# Substitutions in a nanobody modelled against acyl-coenzyme A thioesterase 13

The target was acyl-coenzyme A thioesterase 13.

Target sequence: MLLFIPFLVIQMKLHSATPGKVVCEMKVEEEHTNRGGTLHGGLTATLVDVVSTAALLYTERAAPGVSVDMNITYTSAAKIGEDILITAQILKQGKTLAFATVDLTNKATGKLIAQGRHTKFLGN

Starting nanobody, numbered sequentially rather than by an antibody scheme: EVQLVESGGGVVQPGGSLRLSCAASGFTVSNHFMSWVRQAPGKGPEWVSSIDRNGFFVLYADSVKGRFTISRDNSKNTLYLQMNSLRPEDTALYYCAKEALFPPPGDYSSQGTLVTVSS

Backbone model:
Amino acid sequence: MLLFIPFLVIQMKLHSATPGKVVCEMKVEEEHTNRGGTLHGGLTATLVDVVSTAALLYTERAAPGVSVDMNITYTSAAKIGEDILITAQILKQGKTLAFATVDLTNKATGKLIAQGRHTKFLGN
Amino acid sequence: EVQLVESGGGVVQPGGSLRLSCAASGFTVSNHFMSWVRQAPGKGPEWVSSIDRNGFFVLYADSVKGRFTISRDNSKNTLYLQMNSLRPEDTALYYCAKEALFPPPGDYSSQGTLVTVSS
């Protein structure tokens, strides 16, 4: 069940970047959460998409591609006030497909919040 | 042909503000992941900020978050960087990039716009 807030601009900071790997940081605020005060699962999916795309754009063959498949496993909650890290890594970039992983972790504890896999078509 | 023309740079004292513009032609800015990159004299390029295709997510380098704001005006096909609380270490040539966090050298015809922060 996704909550879309069309006028919200979500700000993240780049924690670190190397070719094919991007780590972003976000503080969980009330507007990012469901009624129970935990990070919305739909927003997690959007973070997987955006940050893996940034990692792909930080490669020699920078191309944003289009999503073919996205799989997300939700392992624990992230609560209001927590800082989370979103770590995207390109596992492989071929001519036609790129494969990425994205981990959402609690910055303070390292606990896994969610893990995504994202396959993108590069349009060759 | 794709072209990006940067403007708005200049000389400003520490603590000052500038607004940079990146006018695009040959493509629609709102269809693309767009970035600002800067290069200080004698240094390699440094990514500054990006905005996703939908404009819902913006990213900032840690060194500029809270001081710089990326935005766009789709009616003018123009990307912006509002720079507040400028510091001497912000001195650099600033340029924008289409679909890249670091533009490859020479792929787009771009001169950039020079920002100098000095007392």

All structures and binding effects described here were predicted by computation, and none was measured.

## CDR3 and its neighbours near target Ala54 and Pro64

The first mutant changed binder glutamate 99 to isoleucine, replacing a CDR3 residue that rested against Pro64 in a target loop. It ranked far worse than the starting design, which remained the parent sequence. The mutant could not be placed reliably on the target, so no contacts explained the loss.

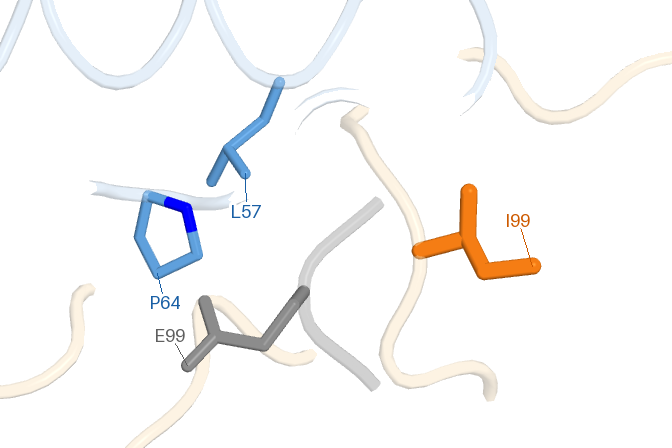
Glutamate 99 to isoleucine, with the old side chain in gray, the new one in orange, and target Leu57 and Pro64 in blue. Each close-up shows one of several predicted models, with close polar atoms joined by dashes; the discussion ignores those that don't recur across predictions.

The second mutant combined leucine 59 to valine with glutamate 99 to tryptophan. The leucine had touched target Met12, and the glutamate target Pro64. Computed binding went down sharply, again without a dependable model of the complex. Valine may have been too short or tryptophan too bulky, but their effects could not be separated.

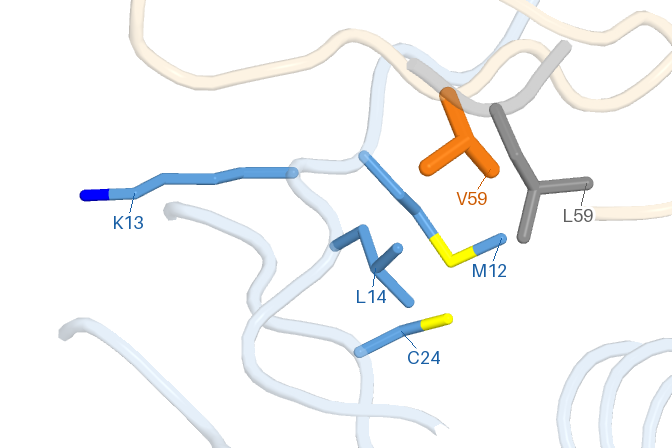
Leucine 59 to valine, shown with target Met12, Lys13, Leu14 and Cys24.

Changing glutamate 99 to leucine altered the same contact with target Pro64. This mutant ranked far lower than the parent sequence, and its binding mode was uncertain. Leucine lacks the β-branch of isoleucine, so the shared difficulty was more likely the exchange of a charged side chain for a hydrophobic one.

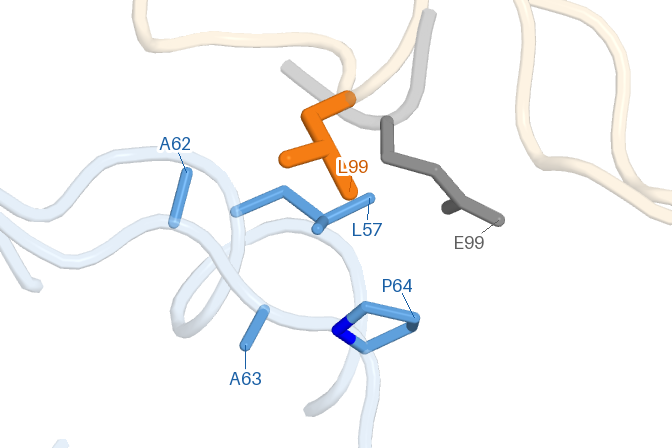
Glutamate 99 to leucine, laid onto the earlier design's pose beside target Leu57, Ala62, Ala63 and Pro64.

The next mutant paired aspartate 52 to phenylalanine, in CDR2, with leucine 101 to phenylalanine, in CDR3. The aspartate had only grazed target Val50, while the leucine lay against Ala54 and Tyr58 on the target helix. The pair ranked far better and became the parent sequence. Binder Phe52 packed against target Met12, Val50 and Ala54, and Phe101 kept the leucine's partners. Binder Leu59 gained contacts with target Lys13 and Leu14, although binder Phe33 lost target Ala54. Two aromatic rings probably covered this nonpolar surface more fully than a carboxylate and a leucine had, but this mutant alone could not divide the credit.

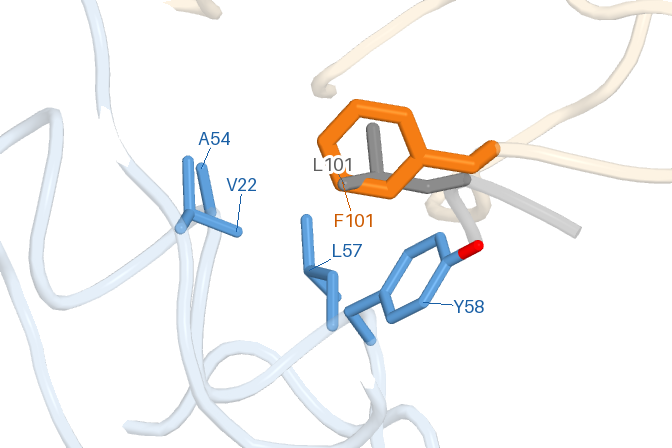
Leucine 101 to phenylalanine, shown with target Val22, Ala54, Leu57 and Tyr58.

Reverting phenylalanine 101 to leucine removed the ring lying on target Ala54 and Tyr58 while keeping binder Phe52. The result was far inferior to the new parent sequence by the score. Leu101 made only a glancing contact with target Val22. The parent's advantage therefore depended on Phe101, perhaps because its broad ring held CDR3 against the helix.

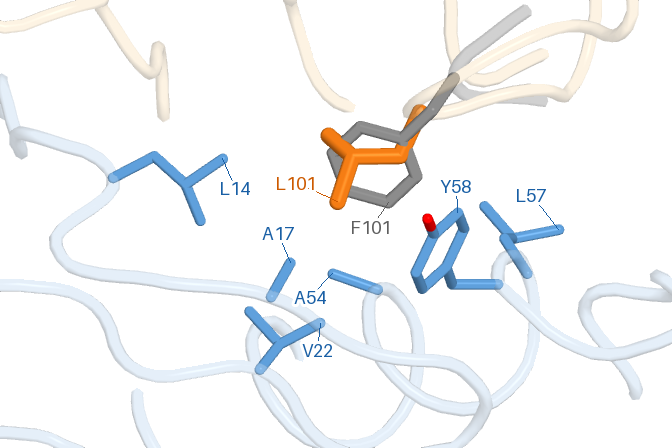
Phenylalanine 101 to leucine, among target Leu14, Ala17, Val22, Ala54, Leu57 and Tyr58.

## The binder strand along target Ile10 to Leu14

Binder phenylalanine 57 was changed to lysine. Its ring had sat between Ile10 and Met12 of the target strand and Leu43, Thr46, Leu47 and Val50 of the target helix. Computed binding fell steeply, and no trustworthy complex emerged. Burying a charged amine in this largely hydrophobic pocket was probably too costly.

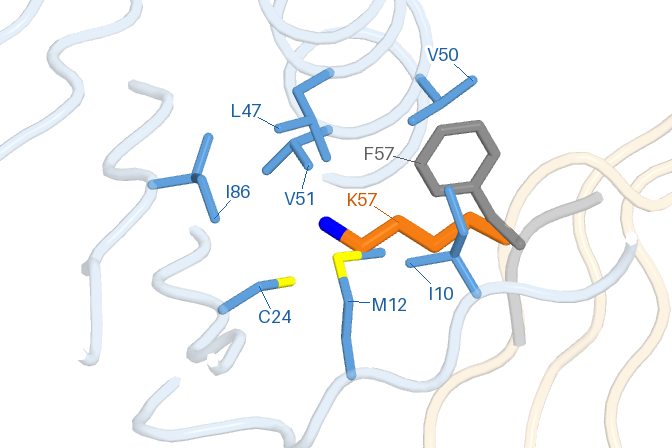
Phenylalanine 57 to lysine, laid onto the earlier design's pose near target Ile10, Met12, Leu47 and Val50.

Leucine 59 to glutamate replaced a binder side chain that now contacted target Met12, Lys13, Leu14 and Cys24. The mutant ranked far worse, with its position on the target unresolved. Any attraction to target Lys13 was presumably outweighed by the cost of stripping water from a carboxylate among nonpolar neighbours.

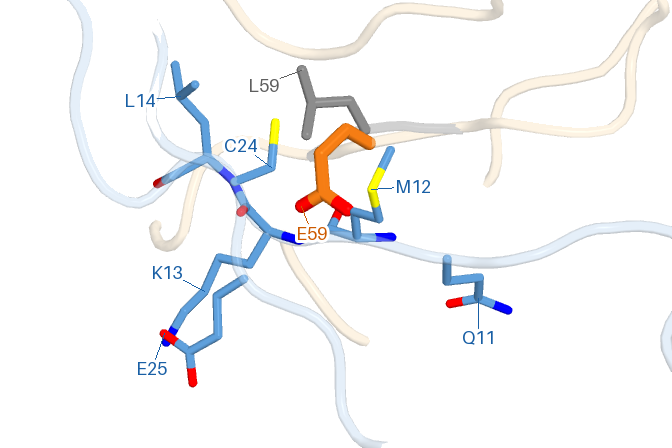
Leucine 59 to glutamate, laid onto the earlier design's pose near target Met12, Lys13, Leu14 and Cys24.

Another mutant changed phenylalanine 57 to tryptophan, in the pocket between the target's strand and helix. It ranked lower than the parent sequence. Tryptophan reached the same target residues, but binder Phe52 lost its contact with target Met12. The pocket seemed to admit the larger ring at the expense of neighbouring packing.

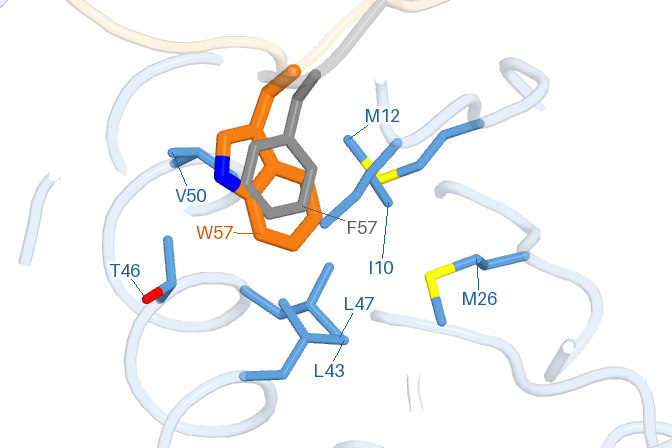
Phenylalanine 57 to tryptophan, with target Ile10, Met12, Met26, Leu43, Thr46, Leu47 and Val50.

Binder valine 58 was then changed to isoleucine. The valine had touched target Val9 and Gln11 and formed backbone hydrogen bonds with target Ile10 and Met12. Computed binding was essentially unchanged, and the parent sequence was kept. Isoleucine preserved the hydrogen bonds and the Val9 contact but no longer touched Gln11. Binder Phe52 also lost target Met12, and binder Leu59 lost target Lys13 and Leu14. Position 58 may have contributed mainly through its backbone, and those peripheral contacts could evidently disappear without a clear penalty.

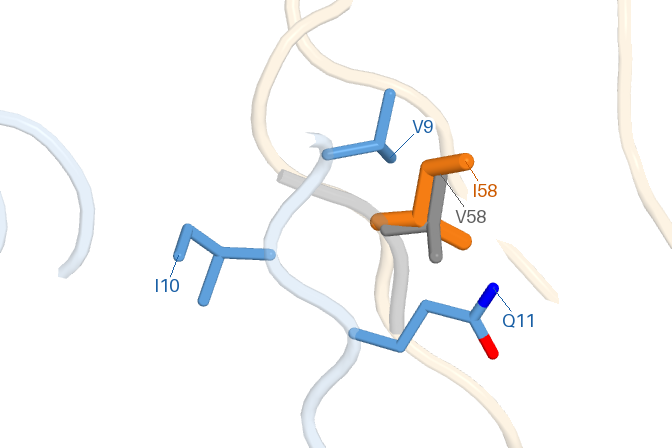
Valine 58 to isoleucine, alongside target Val9, Ile10 and Gln11.

## The CDR loops around the target helix

Phenylalanine 33 to tyrosine, in CDR1, was combined with phenylalanine 101 to methionine. Binder Phe33 had touched target Leu57, and Phe101 target Ala54 and Tyr58. By the score, this mutant was inferior. Tyr33 added a contact with target Thr53, whereas Met101 retained only target Tyr58. Binder Phe52 lost target Met12 and Ala54, and binder Tyr60 lost target Gln11. A flexible methionine may have covered the helix less well than a ring, although the tyrosine could also have contributed.

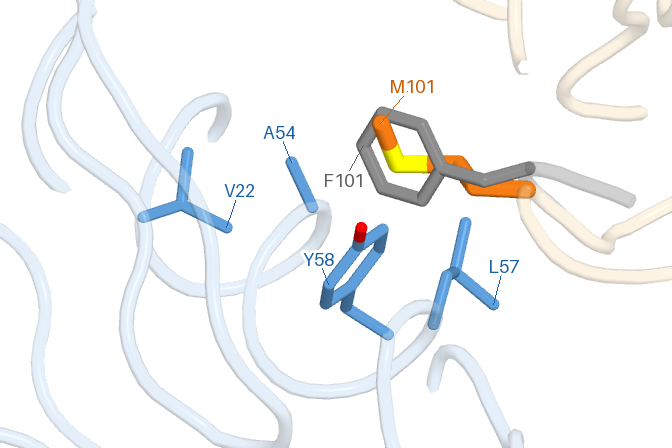
Phenylalanine 101 to methionine, with target Val22, Ala54, Leu57 and Tyr58.

A further mutant joined phenylalanine 56 to leucine with phenylalanine 101 to leucine. Binder Phe56 had formed a backbone hydrogen bond with target Ile10, while Phe101 lay on target Ala54 and Tyr58. The combination ranked far lower. Leu56 kept the hydrogen bond, but Leu101 reached only Tyr58. Because leucine at 101 had already caused a large drop by itself, the effect at position 56 remained unknown.

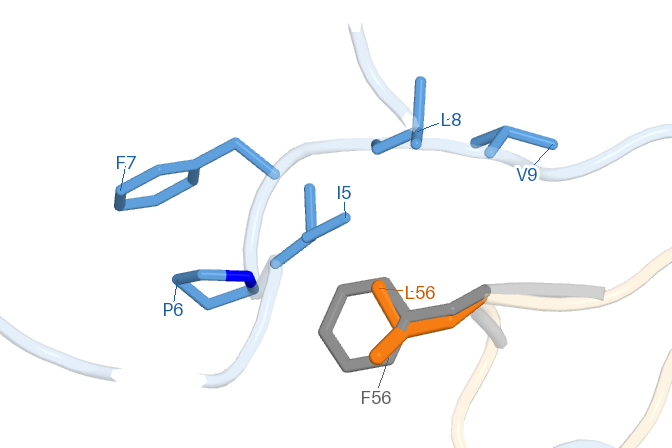
Phenylalanine 56 to leucine, beside target Ile5, Pro6, Phe7, Leu8 and Val9.

Glutamate 99 to isoleucine was tested again, now in the parent sequence carrying Phe52 and Phe101, where the glutamate still touched target Pro64. Computed binding went down by a large margin. Ile99 had no consistent target partner, binder Phe52 lost target Met12 and Ala54, and binder Phe57 lost target Leu43. A new salt bridge between binder Arg53 and target Asp49 did not compensate. These scattered changes suggested that Glu99 helped to set the loop's shape or the binder's orientation.

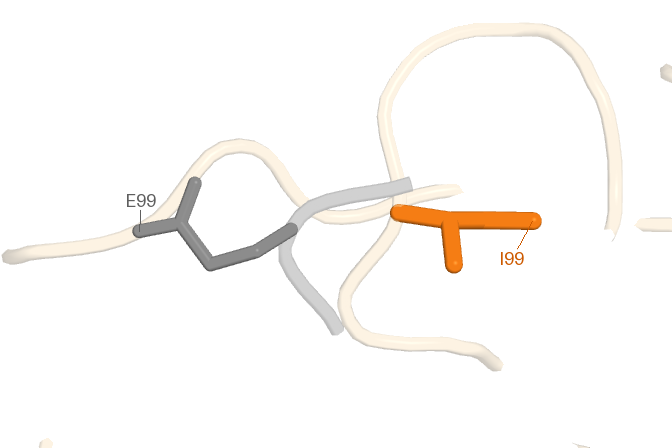
Glutamate 99 to isoleucine, with the old binder laid onto the new pose and no target residue close enough to draw.

Phenylalanine 52 to tyrosine added a hydroxyl to the binder ring that contacted target Met12, Val50 and Ala54. The mutant ranked worse. Tyr52 hydrogen-bonded to target Asp49 and lay against Val50 and Thr53, giving up Met12 and Ala54, while binder Leu59 lost target Lys13 and Leu14. The hydroxyl appeared to draw the ring away from its nonpolar site.

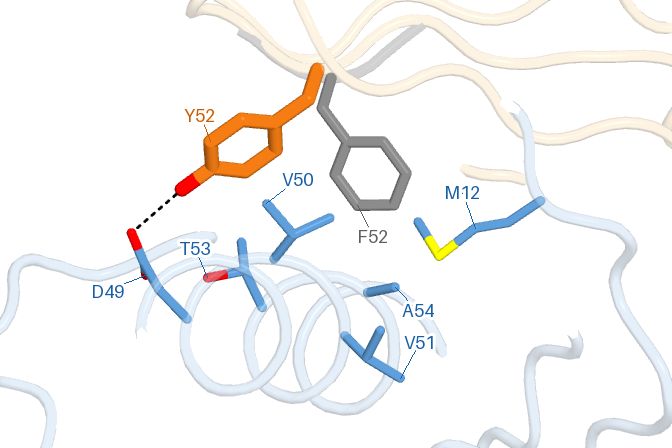
Phenylalanine 52 to tyrosine, with target Met12, Asp49, Val50, Val51, Thr53 and Ala54.

Phenylalanine 52 to histidine placed a different ring at the same site on target Met12, Val50 and Ala54. Here computed binding dropped heavily. His52 kept only Val50, and binder Leu59 again lost target Lys13 and Leu14. Histidine was probably too small and polar for this patch, consistent with the cost of adding polarity through tyrosine.

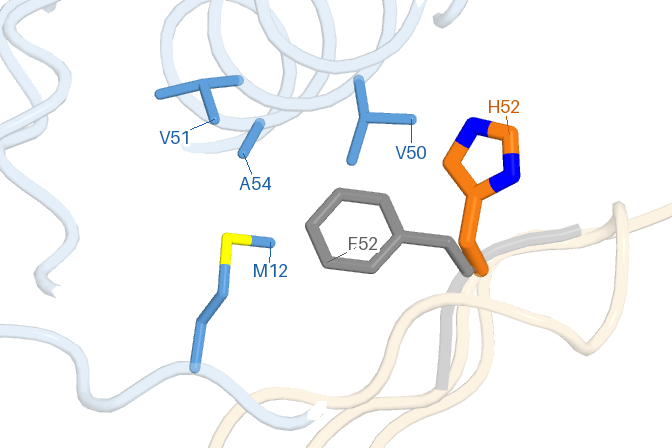
Phenylalanine 52 to histidine, with target Met12, Val50, Val51 and Ala54.

Arginine 53 to leucine replaced a CDR2 residue that only brushed target Gly65. This mutant was far inferior by the score. Leu53 packed against target Val50 and binder Phe56 gained packing with target Ile10, but binder Phe52 lost target Met12 and Ala54, and binder Phe57 lost target Leu43. The leucine may have competed for the surface around Val50 and unsettled both rings.

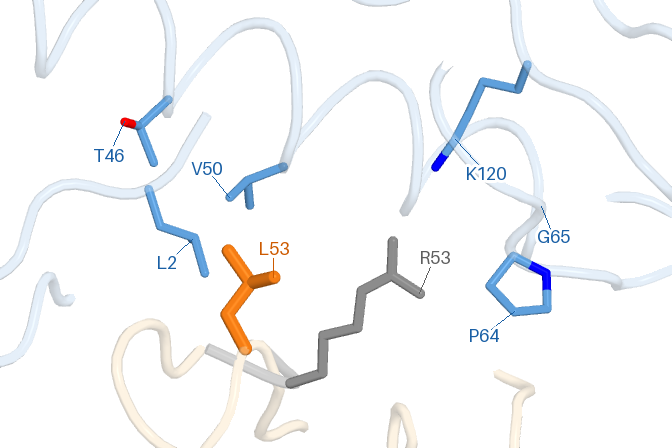
Arginine 53 to leucine, with target Leu2, Thr46, Val50, Pro64, Gly65 and Lys120.

Phenylalanine 102 to tyrosine added a hydroxyl to a CDR3 ring that rested on target Tyr58. The mutant ranked higher and became the parent sequence. Tyr102 kept the same partner and showed no new hydrogen bond, so the contacts did not explain the gain. A hydroxyl may simply have suited a partly exposed position.

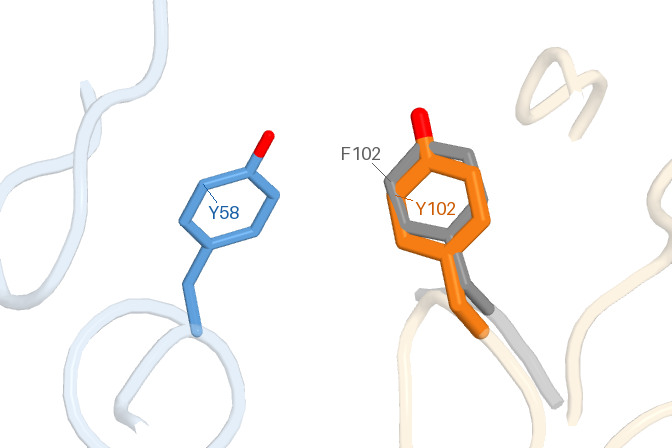
Phenylalanine 102 to tyrosine, next to target Tyr58.

## The interface as a whole

The best design carried aspartate 52 to phenylalanine, leucine 101 to phenylalanine and phenylalanine 102 to tyrosine. It ranked far better than the starting nanobody, and its interface was predicted with confidence.

Final sequence: EVQLVESGGGVVQPGGSLRLSCAASGFTVSNHFMSWVRQAPGKGPEWVSSIFRNGFFVLYADSVKGRFTISRDNSKNTLYLQMNSLRPEDTALYYCAKEAFYPPPGDYSSQGTLVTVSS

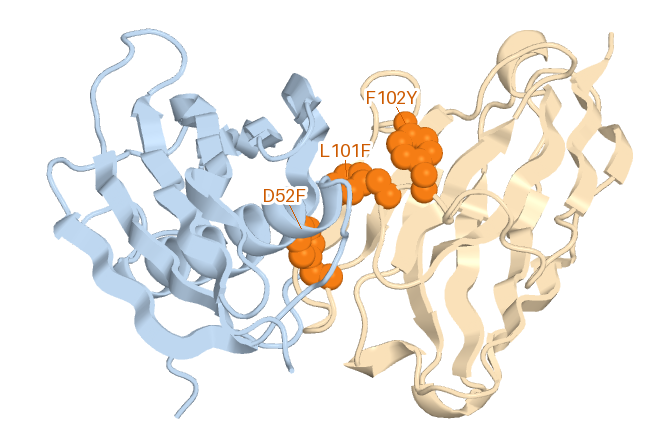
The final complex, with the target in pale blue, the binder in pale orange, and side chains that differ from the start as orange spheres.

The predictions favored a binder that paired with the target strand and covered the adjoining helix with aromatic side chains. Binder Phe56, Val58 and Tyr60 supplied backbone hydrogen bonds along target Ile10, Met12 and Leu14, with valine and isoleucine about equally acceptable at 58. Binder Trp47 against target Leu14 and a salt bridge from binder Asp62 to target Lys13 flanked this pairing, although neither was varied.

Among the side chains tried, the predictions favored phenylalanine at 57 for the hydrophobic pocket, leucine at 59 over the target strand, and phenylalanine at 52 across target Met12, Val50 and Ala54. In CDR3 they favored phenylalanine at 101, which in the final design touched target Ala54, Leu57 and Tyr58, together with tyrosine at 102.

The predictions disfavored lysine or a larger ring at 57, glutamate at 59, more polar rings at 52, and loss of the ring at 101. They also favored keeping binder Arg53 and Glu99: both made little direct contact with the target, yet every mutant with a hydrophobic replacement at either position had much lower computed binding.